Scientist: The target is ribosome hibernation promoting factor from an Opitutae bacterium.

Target sequence: MKNNLIISGLHLDLTVPLKKLVHDKMEKIFKHQEKIIRARIELDHDARSSSHQNEFTAKGHLELKGATITISSSSENMYKSIDDLIEKLDRGLRRRARLRRVKRKQHSLQDLPTAA

Starting minibinder: SLYAALSFLKPSDAREIVEIVKEFEKAESKELRELAMFAKSIAFAKTVEERIEYLRTFVLLIESIPEESLSKEDRRIARRMIRLLRRILN

In silico complex, binder last:
Amino acid sequence: MKNNLIISGLHLDLTVPLKKLVHDKMEKIFKHQEKIIRARIELDHDARSSSHQNEFTAKGHLELKGATITISSSSENMYKSIDDLIEKLDRGLRRRARLRRVKRKQHSLQDLPTAA
Amino acid sequence: SLYAALSFLKPSDAREIVEIVKEFEKAESKELRELAMFAKSIAFAKTVEERIEYLRTFVLLIESIPEESLSKEDRRIARRMIRLLRRILN
């Protein structure tokens, strides 16, 4: 209830250490000022992959007010995929915050003469 | 590689970490086998400071496993890794 995080595993067991890691790393994401209504993290082990670089996938789905961020990352190591996902989510939220500030500034300028 | 990522440590300590990670890879516990993968992910950290934080996290993740769920041998190698890392990081 403090932070709404749902972790699921597809084709793998969610062990205690793995769940703890995801919870801990997601704290960085929940520290963003934009309210995250719900986060879903799906971890997938595709043992049929012919390439180790796509063997482990971490998918993130962030539900925001009026928007959704969906990102995935794949690699030869589940923990690398989780770290890459967290960095991409963090960058996505930072980029979104910048764009929202720019749009608010542009809206204010549209209400006033541009030479003001 | 993991060994190269640990170049900021004494070579003997880095070698011992790598050797115990190999024992984790062969452990009966699926949790220890998965944590060997976590240890290898340290190689993807960008800075020494991040790698140190990964090692601190490694200790916490090993400690999250109930010791009652581990065989005698798995418990021994988990404790050996924890003791080694606590000495290095202290």

None of these binders has been made or assayed, so all structures and binding effects are predictions.

What does the swap F38L do to the binder?

Colleague: F38, on binder helix 3, rests against the target's L21 and Y79. Leucine is predicted to be deleterious. The model finds no reliable bound arrangement, but leucine probably covers this hydrophobic patch less well than a ring.

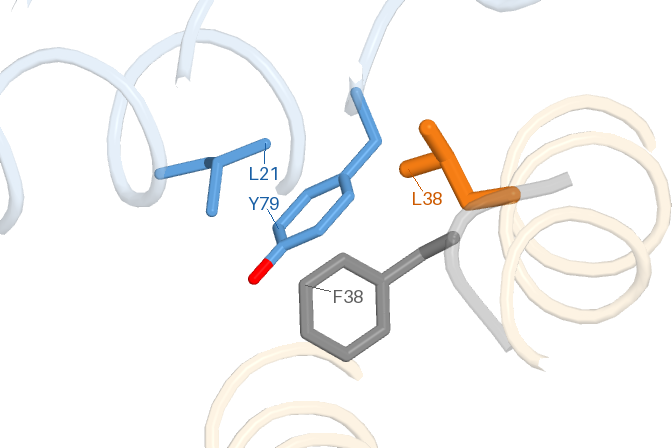
F38L, with the old side chain in gray, the new one in orange, and target residues L21 and Y79 in blue. Each close-up shows one of several predicted models, with close polar atoms joined by dashes; some don't hold up in repeat predictions, and the text doesn't count them.

Scientist: What about a charge there, with F38K?

Colleague: Replacing the same ring with lysine greatly reduces predicted binding. Its placement is uncertain, though burying a charge against target L21 and Y79 would likely be costly.

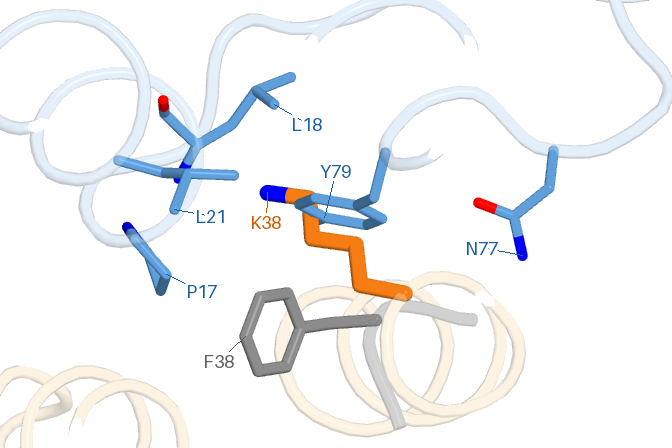
F38K laid onto the incumbent's pose, with target P17, L18, L21, N77 and Y79.

Scientist: And M37Y, next door?

Colleague: The binder's M37 lies against target F56, N77, M78 and Y79, with a backbone hydrogen bond to N77. Tyrosine underperforms in silico. No dependable pose emerges; perhaps a rigid ring cannot fit where flexible methionine does.

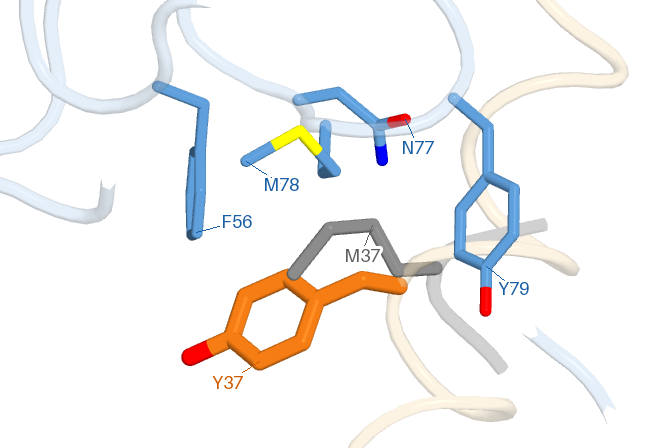
M37Y beside target F56, N77, M78 and Y79.

Scientist: How does F38V fare?

Colleague: This again replaces the ring touching target L21 and Y79, and predicted binding is reduced. The contacts are unresolved, but valine may be too short to span the patch.

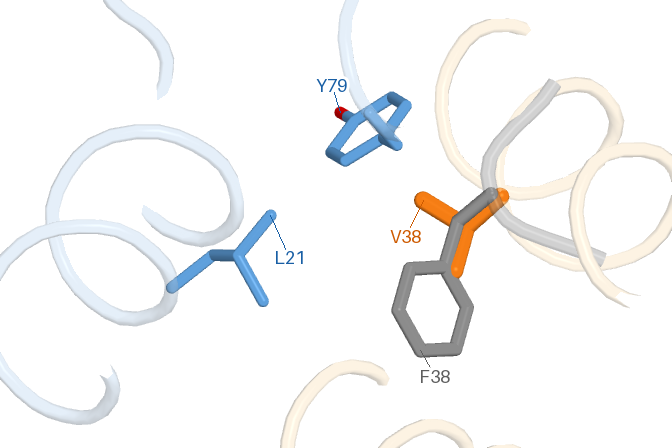
F38V with target L21 and Y79.

Scientist: What happens with M37Q?

Colleague: This swaps the methionine lying along target F56 and N77 to Y79. It is predicted to be neutral, so the incumbent stays. Glutamine keeps the backbone bond to N77 but loses the packing, while binder L35 gains contact with target P17. A flexible, unbranched chain seems better tolerated here than tyrosine.

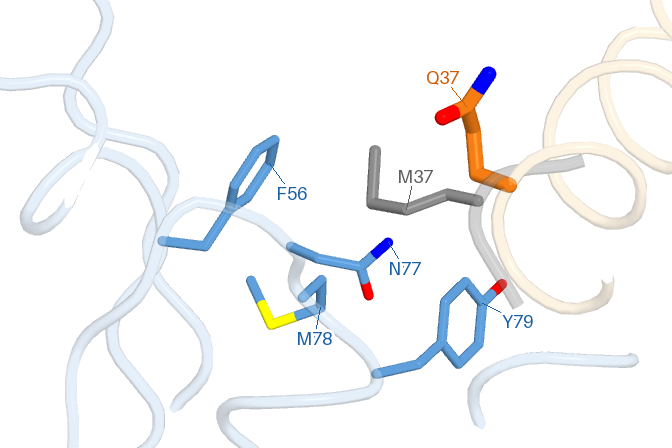
M37Q near target F56, N77, M78 and Y79.

Scientist: And F38A?

Colleague: The ring facing target L21 and Y79 becomes a methyl group. By the model, this variant is less likely to bind, and it has no clear pose. Together, the swaps here suggest that hydrophobicity alone is insufficient and the broad aromatic face matters.

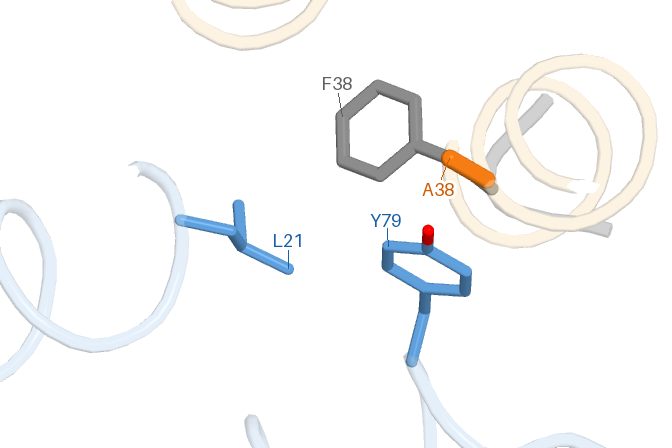
F38A facing target L21 and Y79.

Scientist: What does I65Y do?

Colleague: I65 sits in a binder loop, touching target P17. Tyrosine is predicted to be strongly deleterious. The complex cannot be placed reliably; the larger ring may crowd the proline.

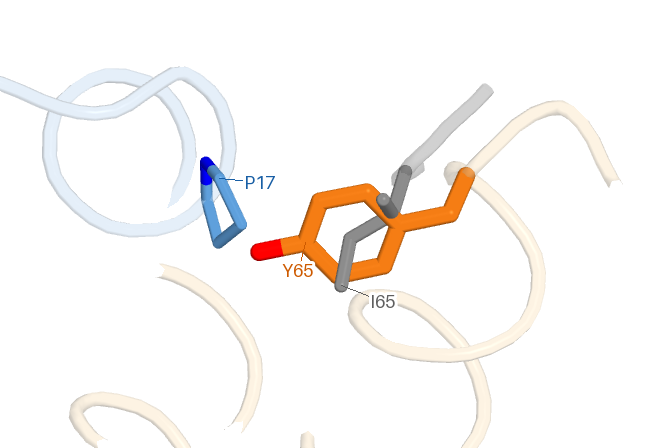
I65Y overlaid on the incumbent's pose, with target P17.

Scientist: And I65M?

Colleague: Exchanging that same isoleucine for methionine underperforms in silico, though less severely. The pose is again uncertain. Both results would fit a preference for a compact, branched side chain here.

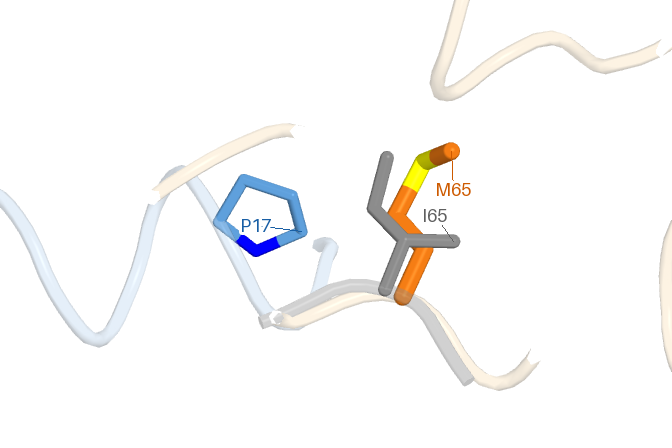
I65M beside target P17.

Scientist: What about S64D?

Colleague: S64, on binder helix 4, only grazes target V16, P17 and K20. Aspartate sharply reduces predicted binding, leaving no trustworthy pose. Despite the nearby lysine, stripping water from a carboxylate beside valine and proline may cost too much.

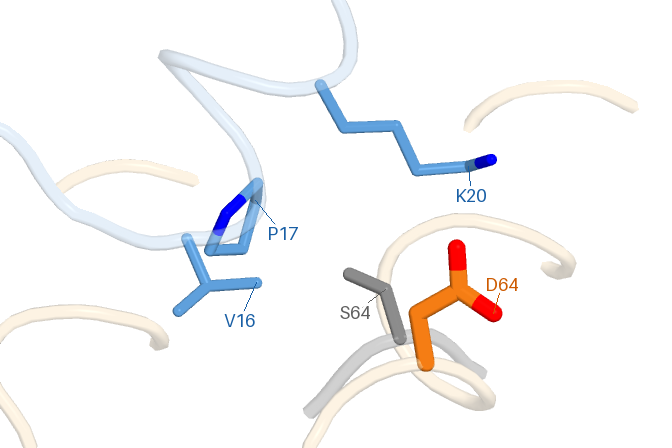
S64D with target V16, P17 and K20.

Scientist: How does the round with F44E go?

Colleague: F44, on binder helix 3, leans on target E76 and K80. The model makes this variant far less likely to bind. Its geometry is unresolved, but glutamate plausibly gives up the ring's packing and repels E76.

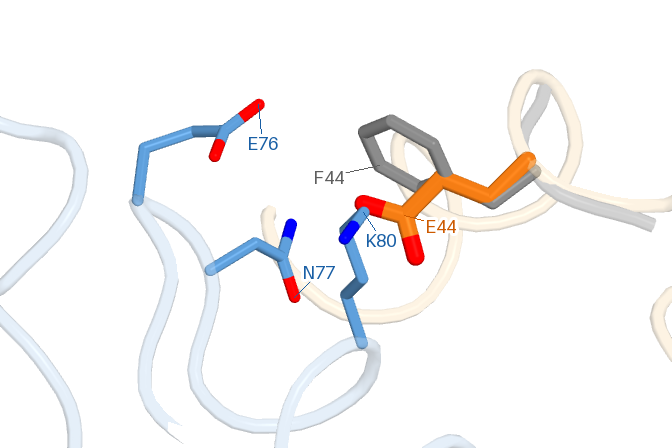
F44E laid onto the incumbent's pose, with target E76, N77 and K80.

Scientist: And L35W?

Colleague: L35, also on helix 3, just brushes target P17 and Y79. Tryptophan underperforms by a wide margin in silico. With no credible pose to inspect, my guess is that the indole needs more room than the gap offers.

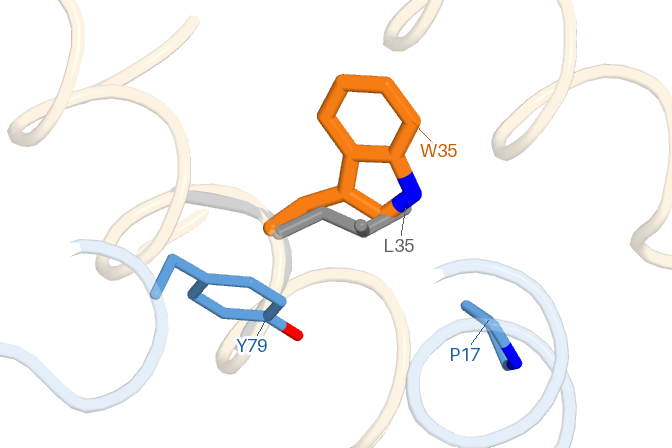
L35W overlaid on the incumbent's pose, with target P17 and Y79.

Scientist: What comes of E31D?

Colleague: E31, on binder helix 3, rests against target T15 and P17. Predicted binding is greatly improved, and this variant replaces the starting design as the incumbent. D31 hydrogen-bonds to the backbone of target V16 and touches V16 and P17, while binder L35 settles against P17.

Elsewhere, the binder loses K30's salt bridge to target D13, E34's hydrogen bond to target T15, and M37's backbone bond to target N77. The shorter acid probably positions its carboxylate well enough against the backbone to outweigh those losses.

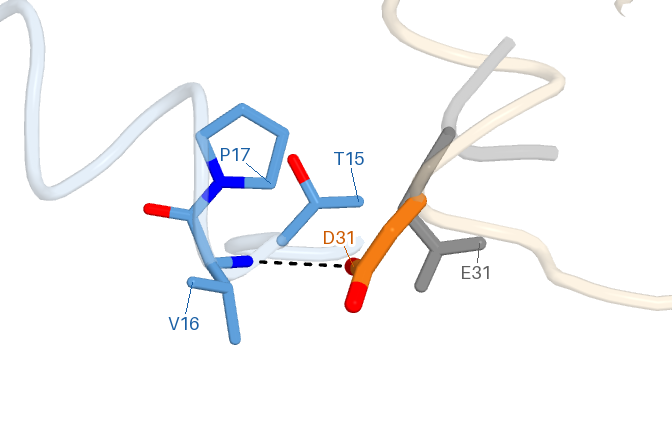
E31D with target T15, V16 and P17.

Scientist: With D31 carried forward, what does E34D do?

Colleague: In the incumbent, E34 on helix 3 touches target T15, P17 and Y79 and hydrogen-bonds to Y79. The swap is predicted to be beneficial and is kept. D34 contacts and hydrogen-bonds to both T15 and Y79.

Binder K30 leaves T15 and regains its salt bridge to target D13, and binder M37 recovers its packing and backbone bond with target N77. The shorter side chain may let the whole helix sit more snugly.

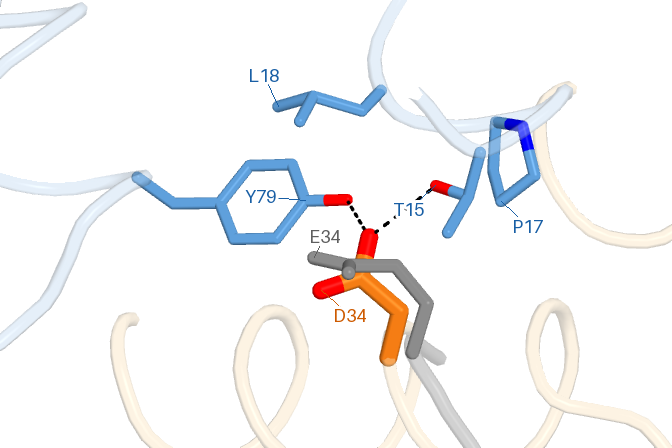
E34D among target T15, P17, L18 and Y79.

Scientist: What about adding Y54K?

Colleague: Y54, on binder helix 4, hydrogen-bonds to target D83. Lysine outperforms it in silico and joins D31 and D34 in the incumbent. K54 forms a salt bridge with D83, so complementary charge is the likely explanation.

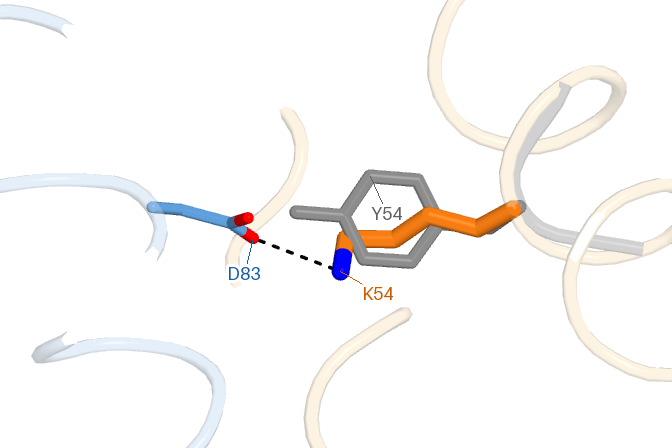
Y54K opposite target D83.

Scientist: And L61W?

Colleague: L61, on the same helix, nestles against target P17, K20 and L21. Predicted binding is greatly reduced. Tryptophan keeps those partners and reaches target Y79, but packing is lost between binder M37 and target N77, and between binder S64 and target K20. Its bulk may wedge the surfaces apart.

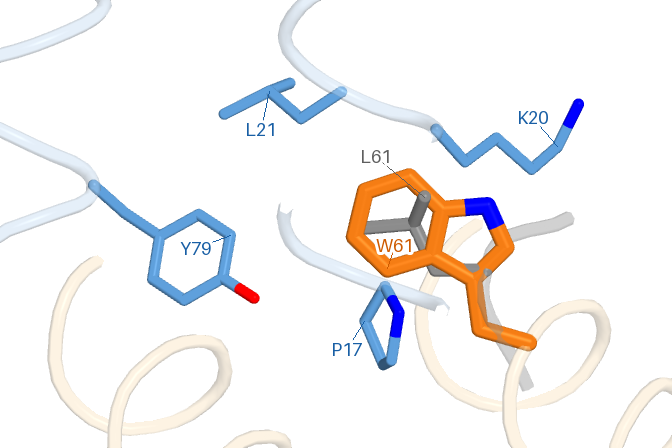
L61W with target P17, K20, L21 and Y79.

Scientist: How does D34I compare with the incumbent?

Colleague: The binder's D34 touches and hydrogen-bonds to target T15 and Y79. Isoleucine is predicted to be deleterious. It still touches both but cannot make those bonds. Binder F38 and I65 gain contact with target L21 and P17, respectively, while binder D31 loses its packing against target V16. The hydrogen bonds appear to be worth more than the added hydrophobic contact.

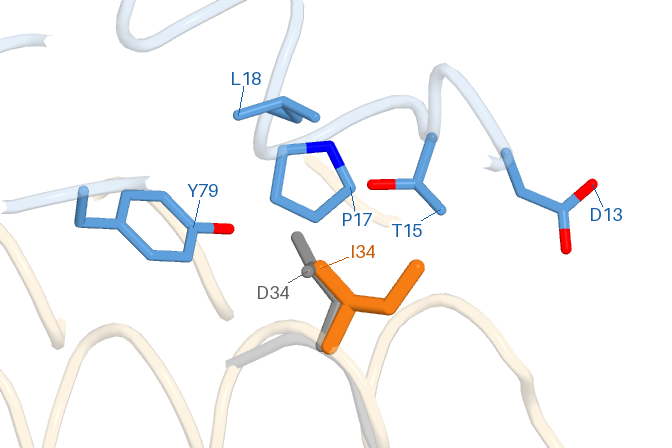
D34I among target D13, T15, P17, L18 and Y79.

Scientist: What does T57L do?

Colleague: T57, on binder helix 4, scarcely reaches target L21. Predicted binding is essentially unchanged, and the incumbent stays. Leucine does meet L21, but binder K30 loses its salt bridge to target D13, so the effects may cancel.

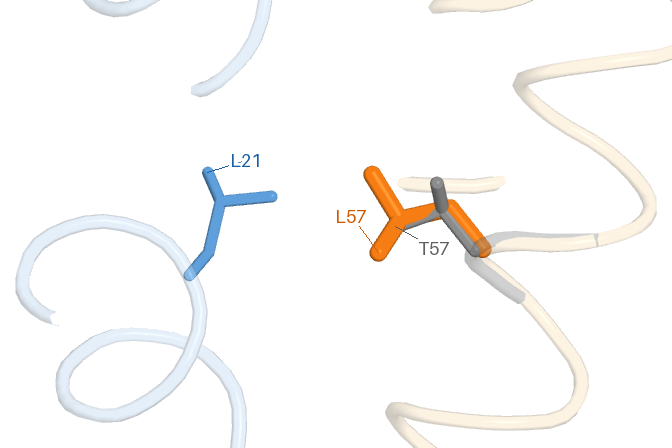
T57L beside target L21.

Scientist: Which design ranks highest overall?

Colleague: The one carrying E31D, E34D and Y54K. It far outperforms the start in silico, and its interface is modelled with confidence.

Its sequence: SLYAALSFLKPSDAREIVEIVKEFEKAESKDLRDLAMFAKSIAFAKTVEERIEKLRTFVLLIESIPEESLSKEDRRIARRMIRLLRRILN

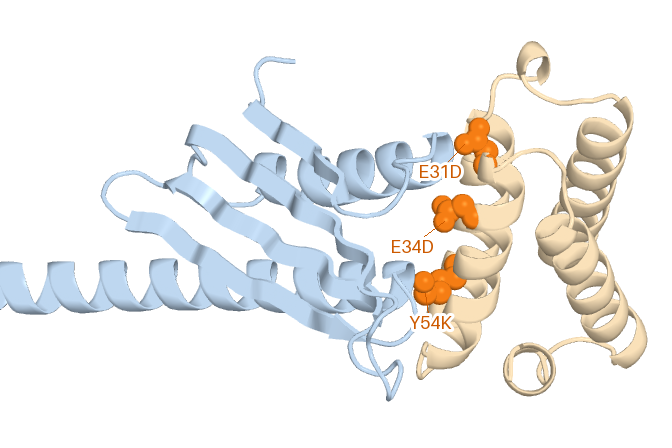
The whole final complex, with the target in pale blue, the binder in pale orange, and the side chains changed by E31D, E34D and Y54K as orange spheres.

Scientist: So what does this target want from a binder?

Colleague: The predictions favor a closely fitted hydrophobic center with well-placed polar groups around it. In the center, they favor phenylalanine at binder position 38 against target Y79, and leucine at 61 against target P17, K20 and L21. Nearby, phenylalanine at 44 lies against target E76, N77 and K80, and position 37 takes a flexible chain, either methionine or glutamine.

Among the polar positions, they favor aspartate over glutamate at 31, for the backbone of target V16, and at 34, for target T15 and Y79. At 54, they favor lysine opposite target D83.

They argue against large rings at binder positions 35, 37, 61 and 65, and against methionine at 65. They also disfavor smaller aliphatic residues or lysine at 38, acids at 44 and 64, and giving up the hydrogen bonds at 34. Extra contact alone, as at 57 or 61, brings no predicted gain.